# An antibody Fv against a Herpetosiphon response regulator receiver protein

A leucine near the end of an alanine-rich helix marks this site on the response regulator receiver protein from Herpetosiphon. With the neighbouring alanines, it offers an antibody a nonpolar patch bordered by lysines and proline-containing loops. Every structure and outcome here comes from computation, and no affinity has been measured.

Target sequence: MSTIVAYVPDLMFGVRVRDVLQQLGYQALVADSLAAAQQALAPDLALLIVDLRGETTATSALVKAAKALDPNLPVLAFGSHVDVERQKAAREAGCDKVVANSKFSSDLPGLIATLVRQPSAS

Starting Fv: VH: QVQLVQSGAEVKKPGSSVKVSCKASGYTSEVYLDSWVRQAPGQGLEYLGYIMPLVGYINYNEKFKGRVTITADKSTSTAYMELSSLRSEDTAVYYCAREYYDNARGFYFAVWGQGTMVTVSS VL: DVVMTQSPLSLPVTLGQPASISCRSSQSLVSRNGDNVLNWFQQRPGQSPRRLIYKASNRDSGVPDRFSGSGSGTDFTLKISRVEAEDVGVYYCMQTLTAPETFGQGTKLEIK

Predicted structure:
Amino acid sequence: MSTIVAYVPDLMFGVRVRDVLQQLGYQALVADSLAAAQQALAPDLALLIVDLRGETTATSALVKAAKALDPNLPVLAFGSHVDVERQKAAREAGCDKVVANSKFSSDLPGLIATLVRQPSAS
Amino acid sequence: QVQLVQSGAEVKKPGSSVKVSCKASGYTSEVYLDSWVRQAPGQGLEYLGYIMPLVGYINYNEKFKGRVTITADKSTSTAYMELSSLRSEDTAVYYCAREYYDNARGFYFAVWGQGTMVTVSS
Amino acid sequence: DVVMTQSPLSLPVTLGQPASISCRSSQSLVSRNGDNVLNWFQQRPGQSPRRLIYKASNRDSGVPDRFSGSGSGTDFTLKISRVEAEDVGVYYCMQTLTAPETFGQGTKLEIK
Repeated sequence: MSTIVAYVPDLMFGVRVRDVLQQLGYQALVADSLAAAQQALAPDLALLIVDLRGETTATSALVKAAKALDPNLPVLAFGSHVDVERQKAAREAGCDKVVANSKFSSDLPGLIATLVRQPSAS
Repeated sequence: QVQLVQSGAEVKKPGSSVKVSCKASGYTSEVYLDSWVRQAPGQGLEYLGYIMPLVGYINYNEKFKGRVTITADKSTSTAYMELSSLRSEDTAVYYCAREYYDNARGFYFAVWGQGTMVTVSS
Repeated sequence: DVVMTQSPLSLPVTLGQPASISCRSSQSLVSRNGDNVLNWFQQRPGQSPRRLIYKASNRDSGVPDRFSGSGSGTDFTLKISRVEAEDVGVYYCMQTLTAPETFGQGTKLEIK
């Protein structure tokens, strides 16, 4: 069973994210703090999910640390579509995909399918 | 410039322990790893392990399993390596080294400490 | 353990001439993402080691252009295009793909 780590500080939303991930067949480690998310990082994860509402420097450090442990680890971030600076910082920290909250909520299974499945090498 | 300054030389009896410190100064970044390598007199280099302090991830050389403990203190930018149950063949210069991470290059910069001579004799 | 074998172990070179050091591993050093996980280090007399090359062919920051790395799989080469007096020392290859990480025996480069 592959493991997904998610930083989602909103406890109610975190439960929903966990339930979706479990329904898709993953072990879901949903952390409500950056420290807990950092402690859950390991080289064998299927995906890291980051809610961008956290402090930008700290969420950028989380993404960078995840990529340092495993450069092939996909990272999906989500946040407000109007917060251009947070979205830009997430891409610069190494996130493979940054989406609005609405896209994340409506299509998490599709986002996972795209990110966890690697295209053929050429 | 980044510098790694190690604690001073030590003389130890067999069966005791040694703890070597490695303090970084100058350039800092949140995402890095600190490695430990030793060199017996007239011999080549031997790897002991590393720590990524931001996330607390540690990798040990299994040859030293149970005898080496690697730790870090982020607030002082200091890494530690403790070797227990010392034997005469543990006589060596112990080095720390630091590598920084960025997304484009991965781990790309290595700085070495000056080395700490540890002598194990009766 | 992955055995790293360097050749030659002693390398006298005339100033200004090229030098070449071979490193062979007992197993492939190619990672799942296609990188060759092989480093080269330089240790000048009385000094700490310094990394020259990472991922077989990438020069570390501040390493002169005269140093280059090549090879893949199990066979790797460090080259110095024009040896300078400051290049005297011992050169080590190291693999970090398979625990425990292991070094070659070292190649001592001297000016003759």

Numbering runs sequentially along each chain, without an antibody numbering scheme. Binder residues carry the label VH or VL.

The leucine is target Leu69, and in the starting model VH Met52, VH Val55 and VH Tyr57 gather around it from CDR-H2. CDR-H3 reaches target Lys67, Ala68, Glu92 and Ala93, while VL Asn33 rests against target Asn72. Each variant is made from, and compared with, the baseline, meaning the best design so far.

## Variant 1

VH glutamate 30 to isoleucine with VH valine 55 to leucine is predicted to impair binding. In the baseline, VH Glu30 grazes target Ala61, and VH Val55 sits against target Gln38 and Leu69. The variant has no reliable pose, so its contacts are unknown. A longer side chain may fit poorly at VH 55, or the lost charge at VH 30 may matter.

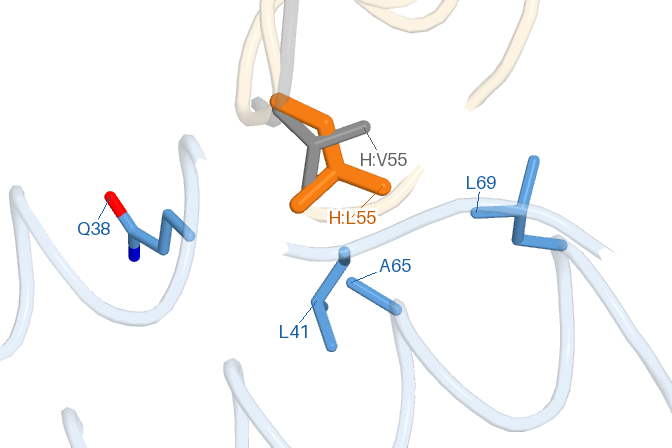
VH valine 55 to leucine near target Gln38 and Leu69, with the old side chain gray, the new one orange and target residues blue. Here and below, any dashes link polar atoms that lie close in one sampled model; some don't hold up in repeat predictions, and the text doesn't count them.

## Variant 2

Computed binding falls sharply with VH asparagine 103 to tyrosine and VL asparagine 33 to leucine. VH Asn103 hydrogen-bonds to the backbone of target Glu92 and Ala93, and VL Asn33 lies against target Asn72. Neither replacement keeps the small amide that plausibly suits these polar partners, although the variant cannot be placed well enough to check.

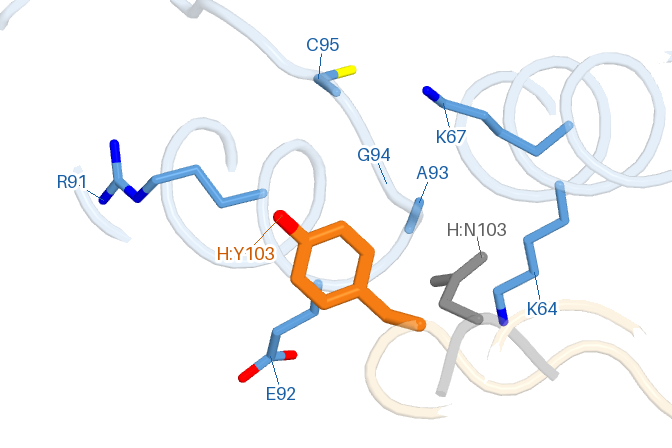
VH asparagine 103 to tyrosine beside target Lys64, Glu92 and Ala93.

## Variant 3

Combining VH leucine 54 to phenylalanine, VH tyrosine 101 to arginine and VL asparagine 33 to tyrosine is far inferior by the score. The original residues contact target Ala61, the Lys67–Ala68 pair and Asn72, respectively, with VH Tyr101 also hydrogen-bonding to the target Lys67 backbone. No dependable pose emerges. Arginine near a lysine could be repelled, and either new ring could crowd the interface.

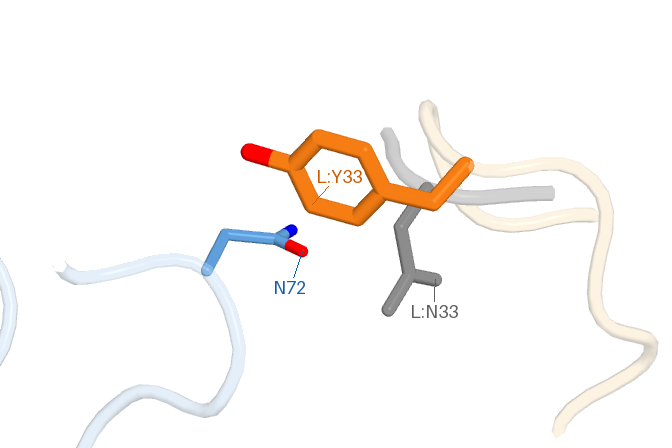
VL asparagine 33 to tyrosine beside target Asn72, overlaid on the baseline pose.

## Variant 4

VH valine 55 to threonine, VH asparagine 103 to aspartate and VL glutamate 101 to tyrosine together are predicted to improve binding greatly. All three enter the baseline.

VH Thr55 keeps target Gln38 and exchanges target Leu69 for Leu41. Threonine has roughly the shape of valine but carries a hydroxyl, which may suit this partly polar edge of the patch. VH Asp103 gives up the backbone hydrogen bonds and only brushes target Lys64 and Glu92. VL Tyr101 just reaches target Ala68, whereas the glutamate has no consistent contact.

The pose also shifts. VH Tyr50 gains target Leu69, VH Tyr57 gains target Ala42 and VL Ser31 gains target Pro71, while VH Tyr101 stops packing against target Lys67. This broader footprint may explain the gain, which cannot be assigned to one mutation.

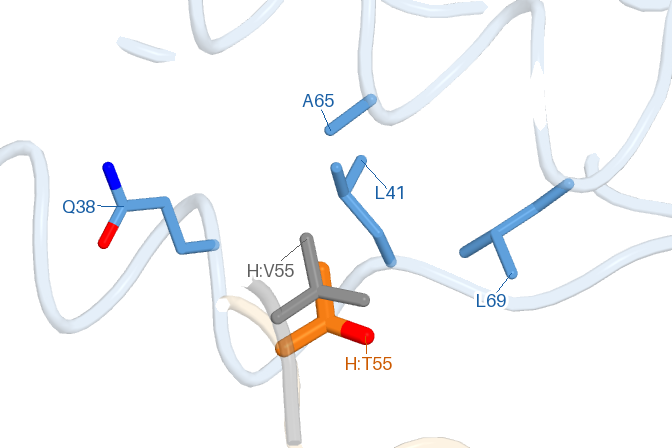
VH valine 55 to threonine among target Gln38, Leu41 and Leu69.

## Variant 5

With VH methionine 52 to phenylalanine and VL arginine 32 to aspartate, computed binding goes far down. VH Met52 covers target Ala65, Ala68 and Leu69. VL Arg32 lies against target Asn72 and Pro74, forms a salt bridge with target Asp96, and hydrogen-bonds to the target Leu115 backbone and, through its own backbone, to target Asn72.

The new pose is uncertain. Aspartate would shorten the reach and face a like charge, while a rigid phenyl ring may follow the helix less well than methionine.

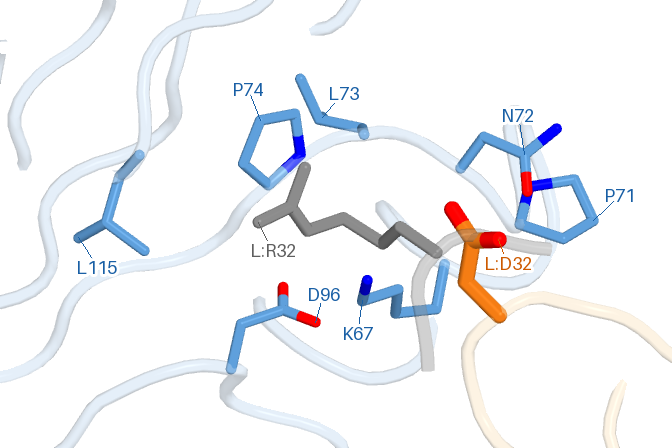
VL arginine 32 to aspartate near target Asn72, Pro74, Asp96 and Leu115.

## Variant 6

VH threonine 55 to valine plus VL threonine 96 to alanine is markedly inferior by the score. VH Val55 retains target Gln38 but loses Leu41, and VL 96 skims target Pro71 with either side chain. New packing of VH Asp103 against target Lys64 and VL Arg32 against target Leu115 does not compensate. The contacts suggest a role for VH Thr55, without excluding the VL mutation.

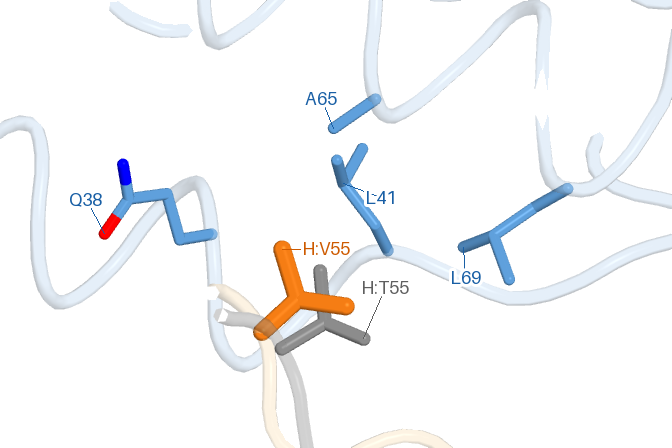
VH threonine 55 to valine beside target Gln38 and Leu41.

## Variant 7

Computed binding goes up with VH methionine 52 to valine and VL valine 30 to serine, and both are carried forward. VH Val52 holds target Leu69 but no longer reaches Ala65 or Ala68. VL Ser30, like the valine, is marginally in touch with target Asn72. Elsewhere, VH Leu54 gains target Ala61 and VH Thr55 loses target Gln38. These contacts do not readily explain the improvement.

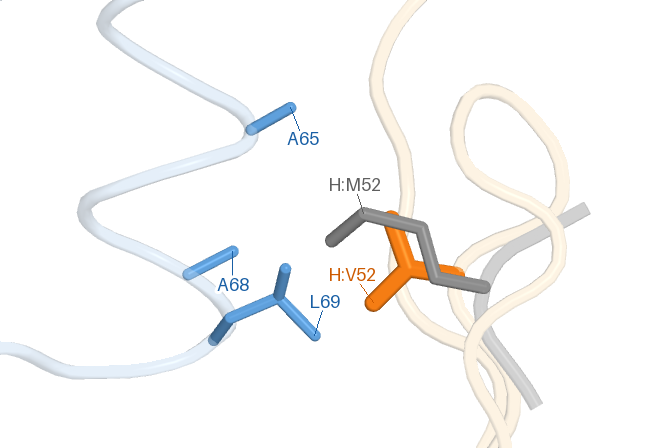
VH methionine 52 to valine facing target Ala65, Ala68 and Leu69.

## Variant 8

VH glutamate 30 to aspartate, VH leucine 33 to isoleucine and VH threonine 55 to valine are predicted to impair binding severely. In the baseline, the first two positions only graze target Ala61 and Ala68, while VH Thr55 meets target Leu41. Though chemically modest, the mutations leave no trustworthy pose. Losing the threonine is a plausible contributor, as in variant 6.

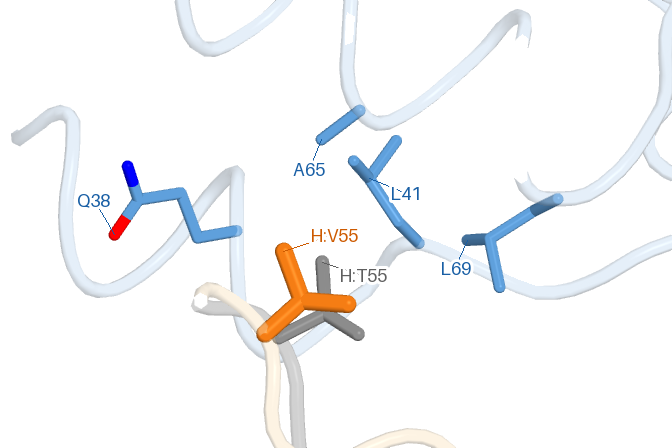
VH threonine 55 to valine with target Gln38, Leu41, Ala65 and Leu69.

## Variant 9

Pairing VH glutamate 30 to serine with VH tyrosine 57 to phenylalanine sends computed binding steeply down. VH Glu30 has only a glancing contact with target Ala61, whereas VH Tyr57 spans target Ala42, Pro43 and Leu69. Phenylalanine keeps the ring, so the tyrosine hydroxyl or the glutamate may matter. The model gives no firm placement that could distinguish them.

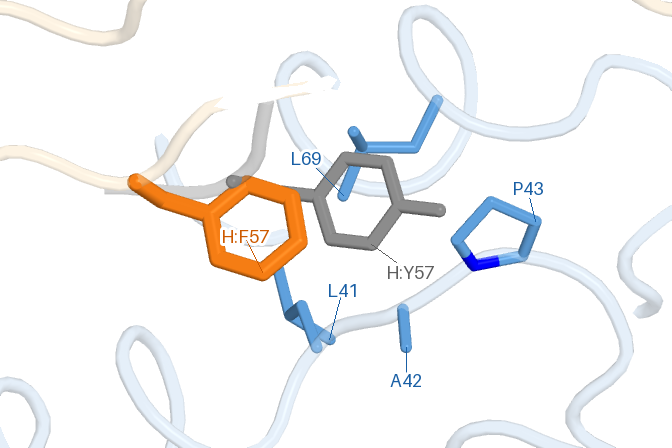
VH tyrosine 57 to phenylalanine near target Ala42, Pro43 and Leu69, superimposed on the baseline pose.

## Variant 10

A variant carrying VH threonine 55 to arginine, VH tyrosine 57 to arginine and VL serine 31 to glycine is far inferior by the score. The two VH positions originally contact target Leu41, Ala42, Pro43 and Leu69, and VL Ser31 contacts target Pro71. The new contacts are unresolved. Two long, charged side chains probably suit this nonpolar surface poorly, and glycine may loosen CDR-L1.

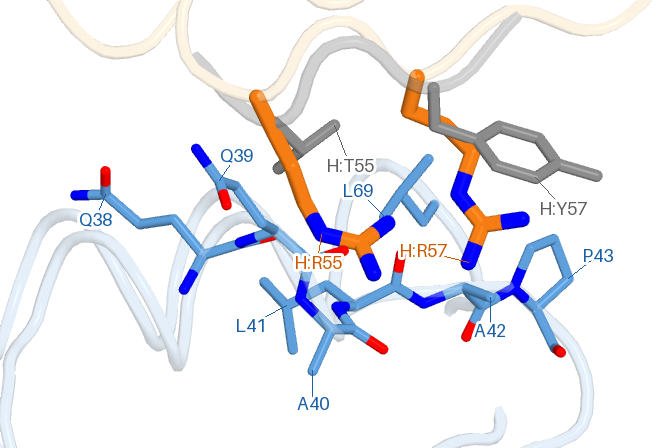
VH threonine 55 to arginine and VH tyrosine 57 to arginine near target Leu41, Pro43 and Leu69, placed on the baseline pose.

## Variant 11

VH tyrosine 101 to histidine with VL valine 37 to leucine brings a large drop in computed binding. VH Tyr101 leans on target Lys64 in this baseline, and VL Val37 just meets target Pro71. No convincing pose results. Histidine offers less surface to the hydrocarbon stem of the lysine, and leucine could disturb packing within VL, but both explanations are tentative.

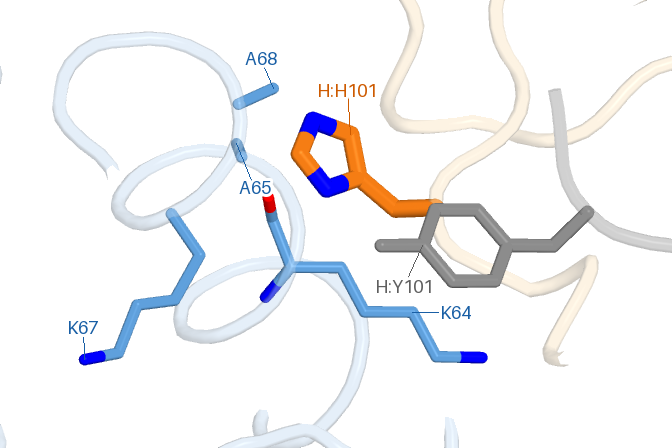
VH tyrosine 101 to histidine beside target Lys64, Lys67 and Ala68, overlaid on the baseline pose.

## Variant 12

VH valine 52 to methionine with VH glutamate 99 to phenylalanine is superior by the score and becomes the baseline. The restored methionine extends from target Leu69 across Ala65 and Ala68. VH Thr55 recovers target Gln38, and VH Leu54 releases target Ala61.

Neither residue at VH 99 contacts the target consistently, so any effect there is probably indirect, perhaps through the shape of CDR-H3. Because variant 7 scores better while removing methionine, its wider coverage alone is an incomplete explanation.

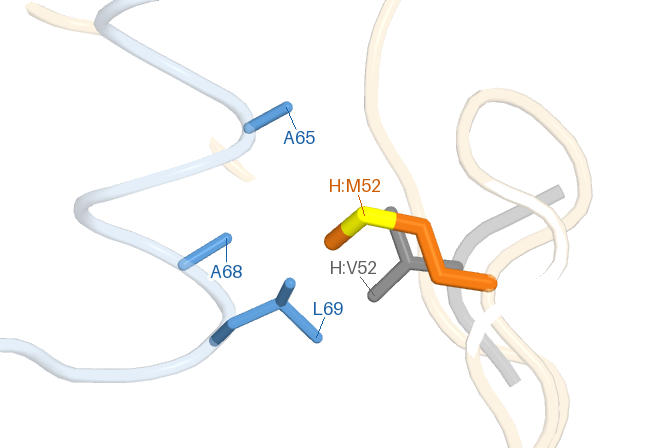
VH valine 52 to methionine facing target Ala65, Ala68 and Leu69.

## Variant 13

VH methionine 52 to leucine and VH leucine 54 to threonine are predicted to impair binding substantially. VH Leu52 keeps target Ala65 and Leu69 but misses Ala68. At VH 54, packing against target Gln38 dwindles to faint contact with Gln38 and Ala65. Thinner packing at both positions may be responsible. Valine at VH 52 also misses target Ala68 in variant 7, so that loss alone is unlikely to account for it.

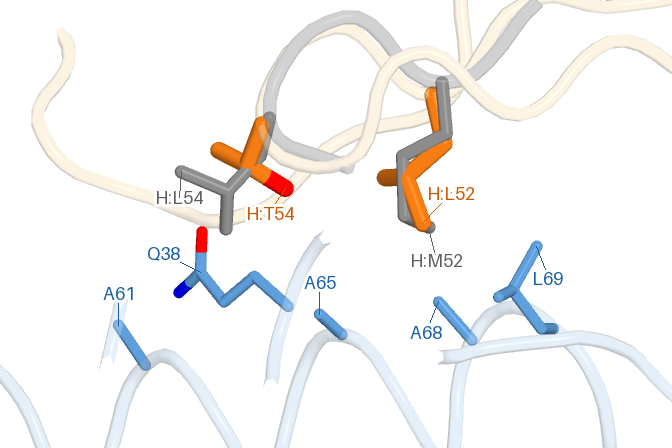
VH methionine 52 to leucine and VH leucine 54 to threonine near target Gln38, Ala65, Ala68 and Leu69.

## Variant 14

Computed binding goes down sharply with VH threonine 55 to valine and VL leucine 97 to isoleucine. VH Val55 again keeps target Gln38 and loses Leu41. VL Leu97 sits against target Pro71, which the differently branched isoleucine scarcely reaches. Valine at VH 55 has now accompanied large losses with three different sets of mutations, which implicates it without isolating it.

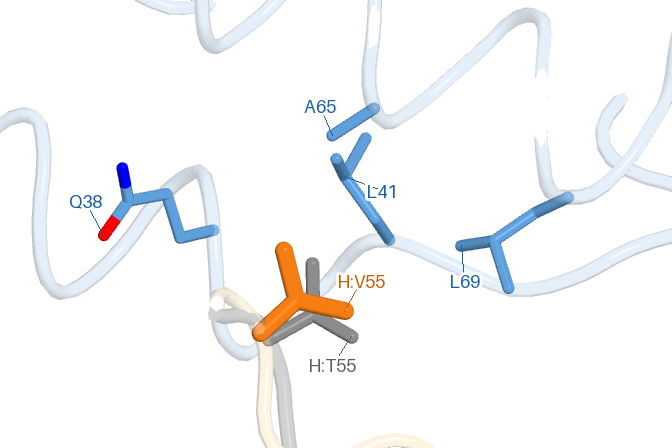
VH threonine 55 to valine next to target Gln38 and Leu41.

## Variant 15

VH tyrosine 50 to asparagine plus VL tyrosine 101 to tryptophan is inferior by the score. VH Tyr50 lies against target Leu69 and VL Tyr101 brushes target Ala68, but neither replacement maintains a target contact. VH Asp103 picks up target Gly94. Removing an aromatic wall from beside the central leucine is a plausible cost.

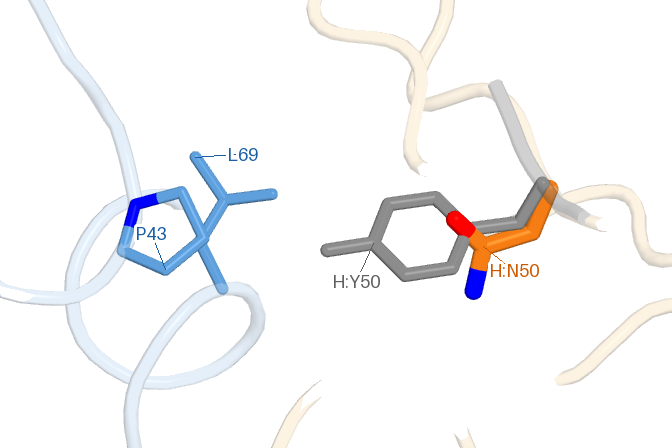
VH tyrosine 50 to asparagine near target Pro43 and Leu69.

## Variant 16

Together, VH glutamate 30 to aspartate and VH tyrosine 50 to tryptophan are predicted to impair binding strongly. VH Asp30 still grazes target Ala61 and VH Trp50 still meets target Leu69, so the contacts leave the loss unexplained. Every variant that replaces VH Glu30 scores worse, though each carries another mutation too.

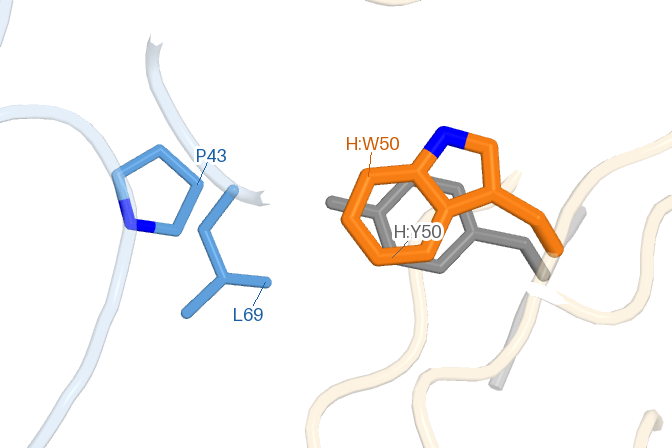
VH tyrosine 50 to tryptophan near target Pro43 and Leu69.

## Variant 17

VH aspartate 103 to asparagine with VL serine 31 to threonine leaves computed binding essentially unchanged, and the baseline stays. VH Asn103 trades target Lys64 for a hydrogen bond to the target Glu92 backbone and packing against Ala93 and Gly94. VL Thr31 only skims target Pro71 and Asn72, where serine rests against the proline, and VL Arg32 loses its salt bridge to target Asp96. Gains and losses may roughly cancel.

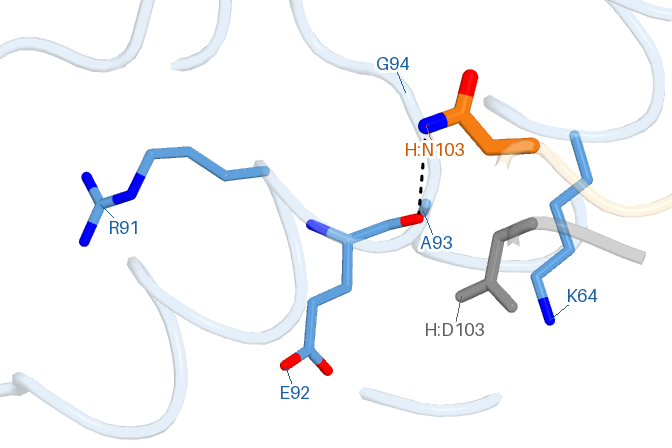
VH aspartate 103 to asparagine among target Lys64, Glu92, Ala93 and Gly94.

## The final design

Variant 12 is the best overall, far superior to the start by the score and with a confidently predicted interface. It differs from the start at VH Thr55, VH Phe99, VH Asp103, VL Ser30 and VL Tyr101.

Final Fv: VH: QVQLVQSGAEVKKPGSSVKVSCKASGYTSEVYLDSWVRQAPGQGLEYLGYIMPLTGYINYNEKFKGRVTITADKSTSTAYMELSSLRSEDTAVYYCARFYYDDARGFYFAVWGQGTMVTVSS VL: DVVMTQSPLSLPVTLGQPASISCRSSQSLSSRNGDNVLNWFQQRPGQSPRRLIYKASNRDSGVPDRFSGSGSGTDFTLKISRVEAEDVGVYYCMQTLTAPYTFGQGTKLEIK

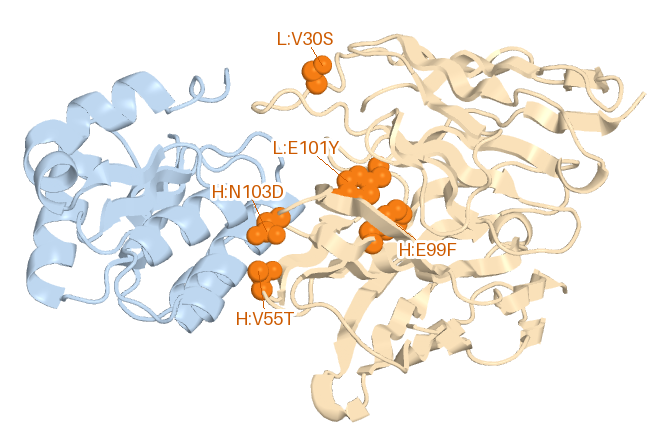
The whole final complex, with the target pale blue, the binder pale orange and side chains that differ from the start as orange spheres.

## What this target wants from a binder

The predictions favor a CDR-H2 that surrounds target Leu69, with tyrosines at VH 50 and VH 57 and a nonpolar side chain at VH 52. Methionine there also covers the neighbouring alanines, although valine appears in an improved variant too. Toward target Gln38 and Leu41, they favor leucine at VH 54 and a small, hydroxyl-bearing threonine at VH 55.

Along the helix, VH Val31 and the aromatic VH Tyr101 supply packing around target Lys64. VH 103 accepts a short polar residue, either aspartate or asparagine. On the adjoining loop, the favored arrangement puts VL Ser31 and VL Leu97 against target Pro71, with the long, positive VL Arg32 reaching target Asn72, Pro74, Asp96 and Leu115. Its salt bridge can be lost without a net predicted penalty when other contacts form.

The predictions disfavor variants with arginines on the nonpolar patch, an acid at VL 32, valine in place of VH Thr55, larger aromatic side chains at VH 50, 52, 54 or 103, or a replacement for VH Glu30 or VH Tyr101. Since every variant combines mutations, each of these single-position preferences remains an inference.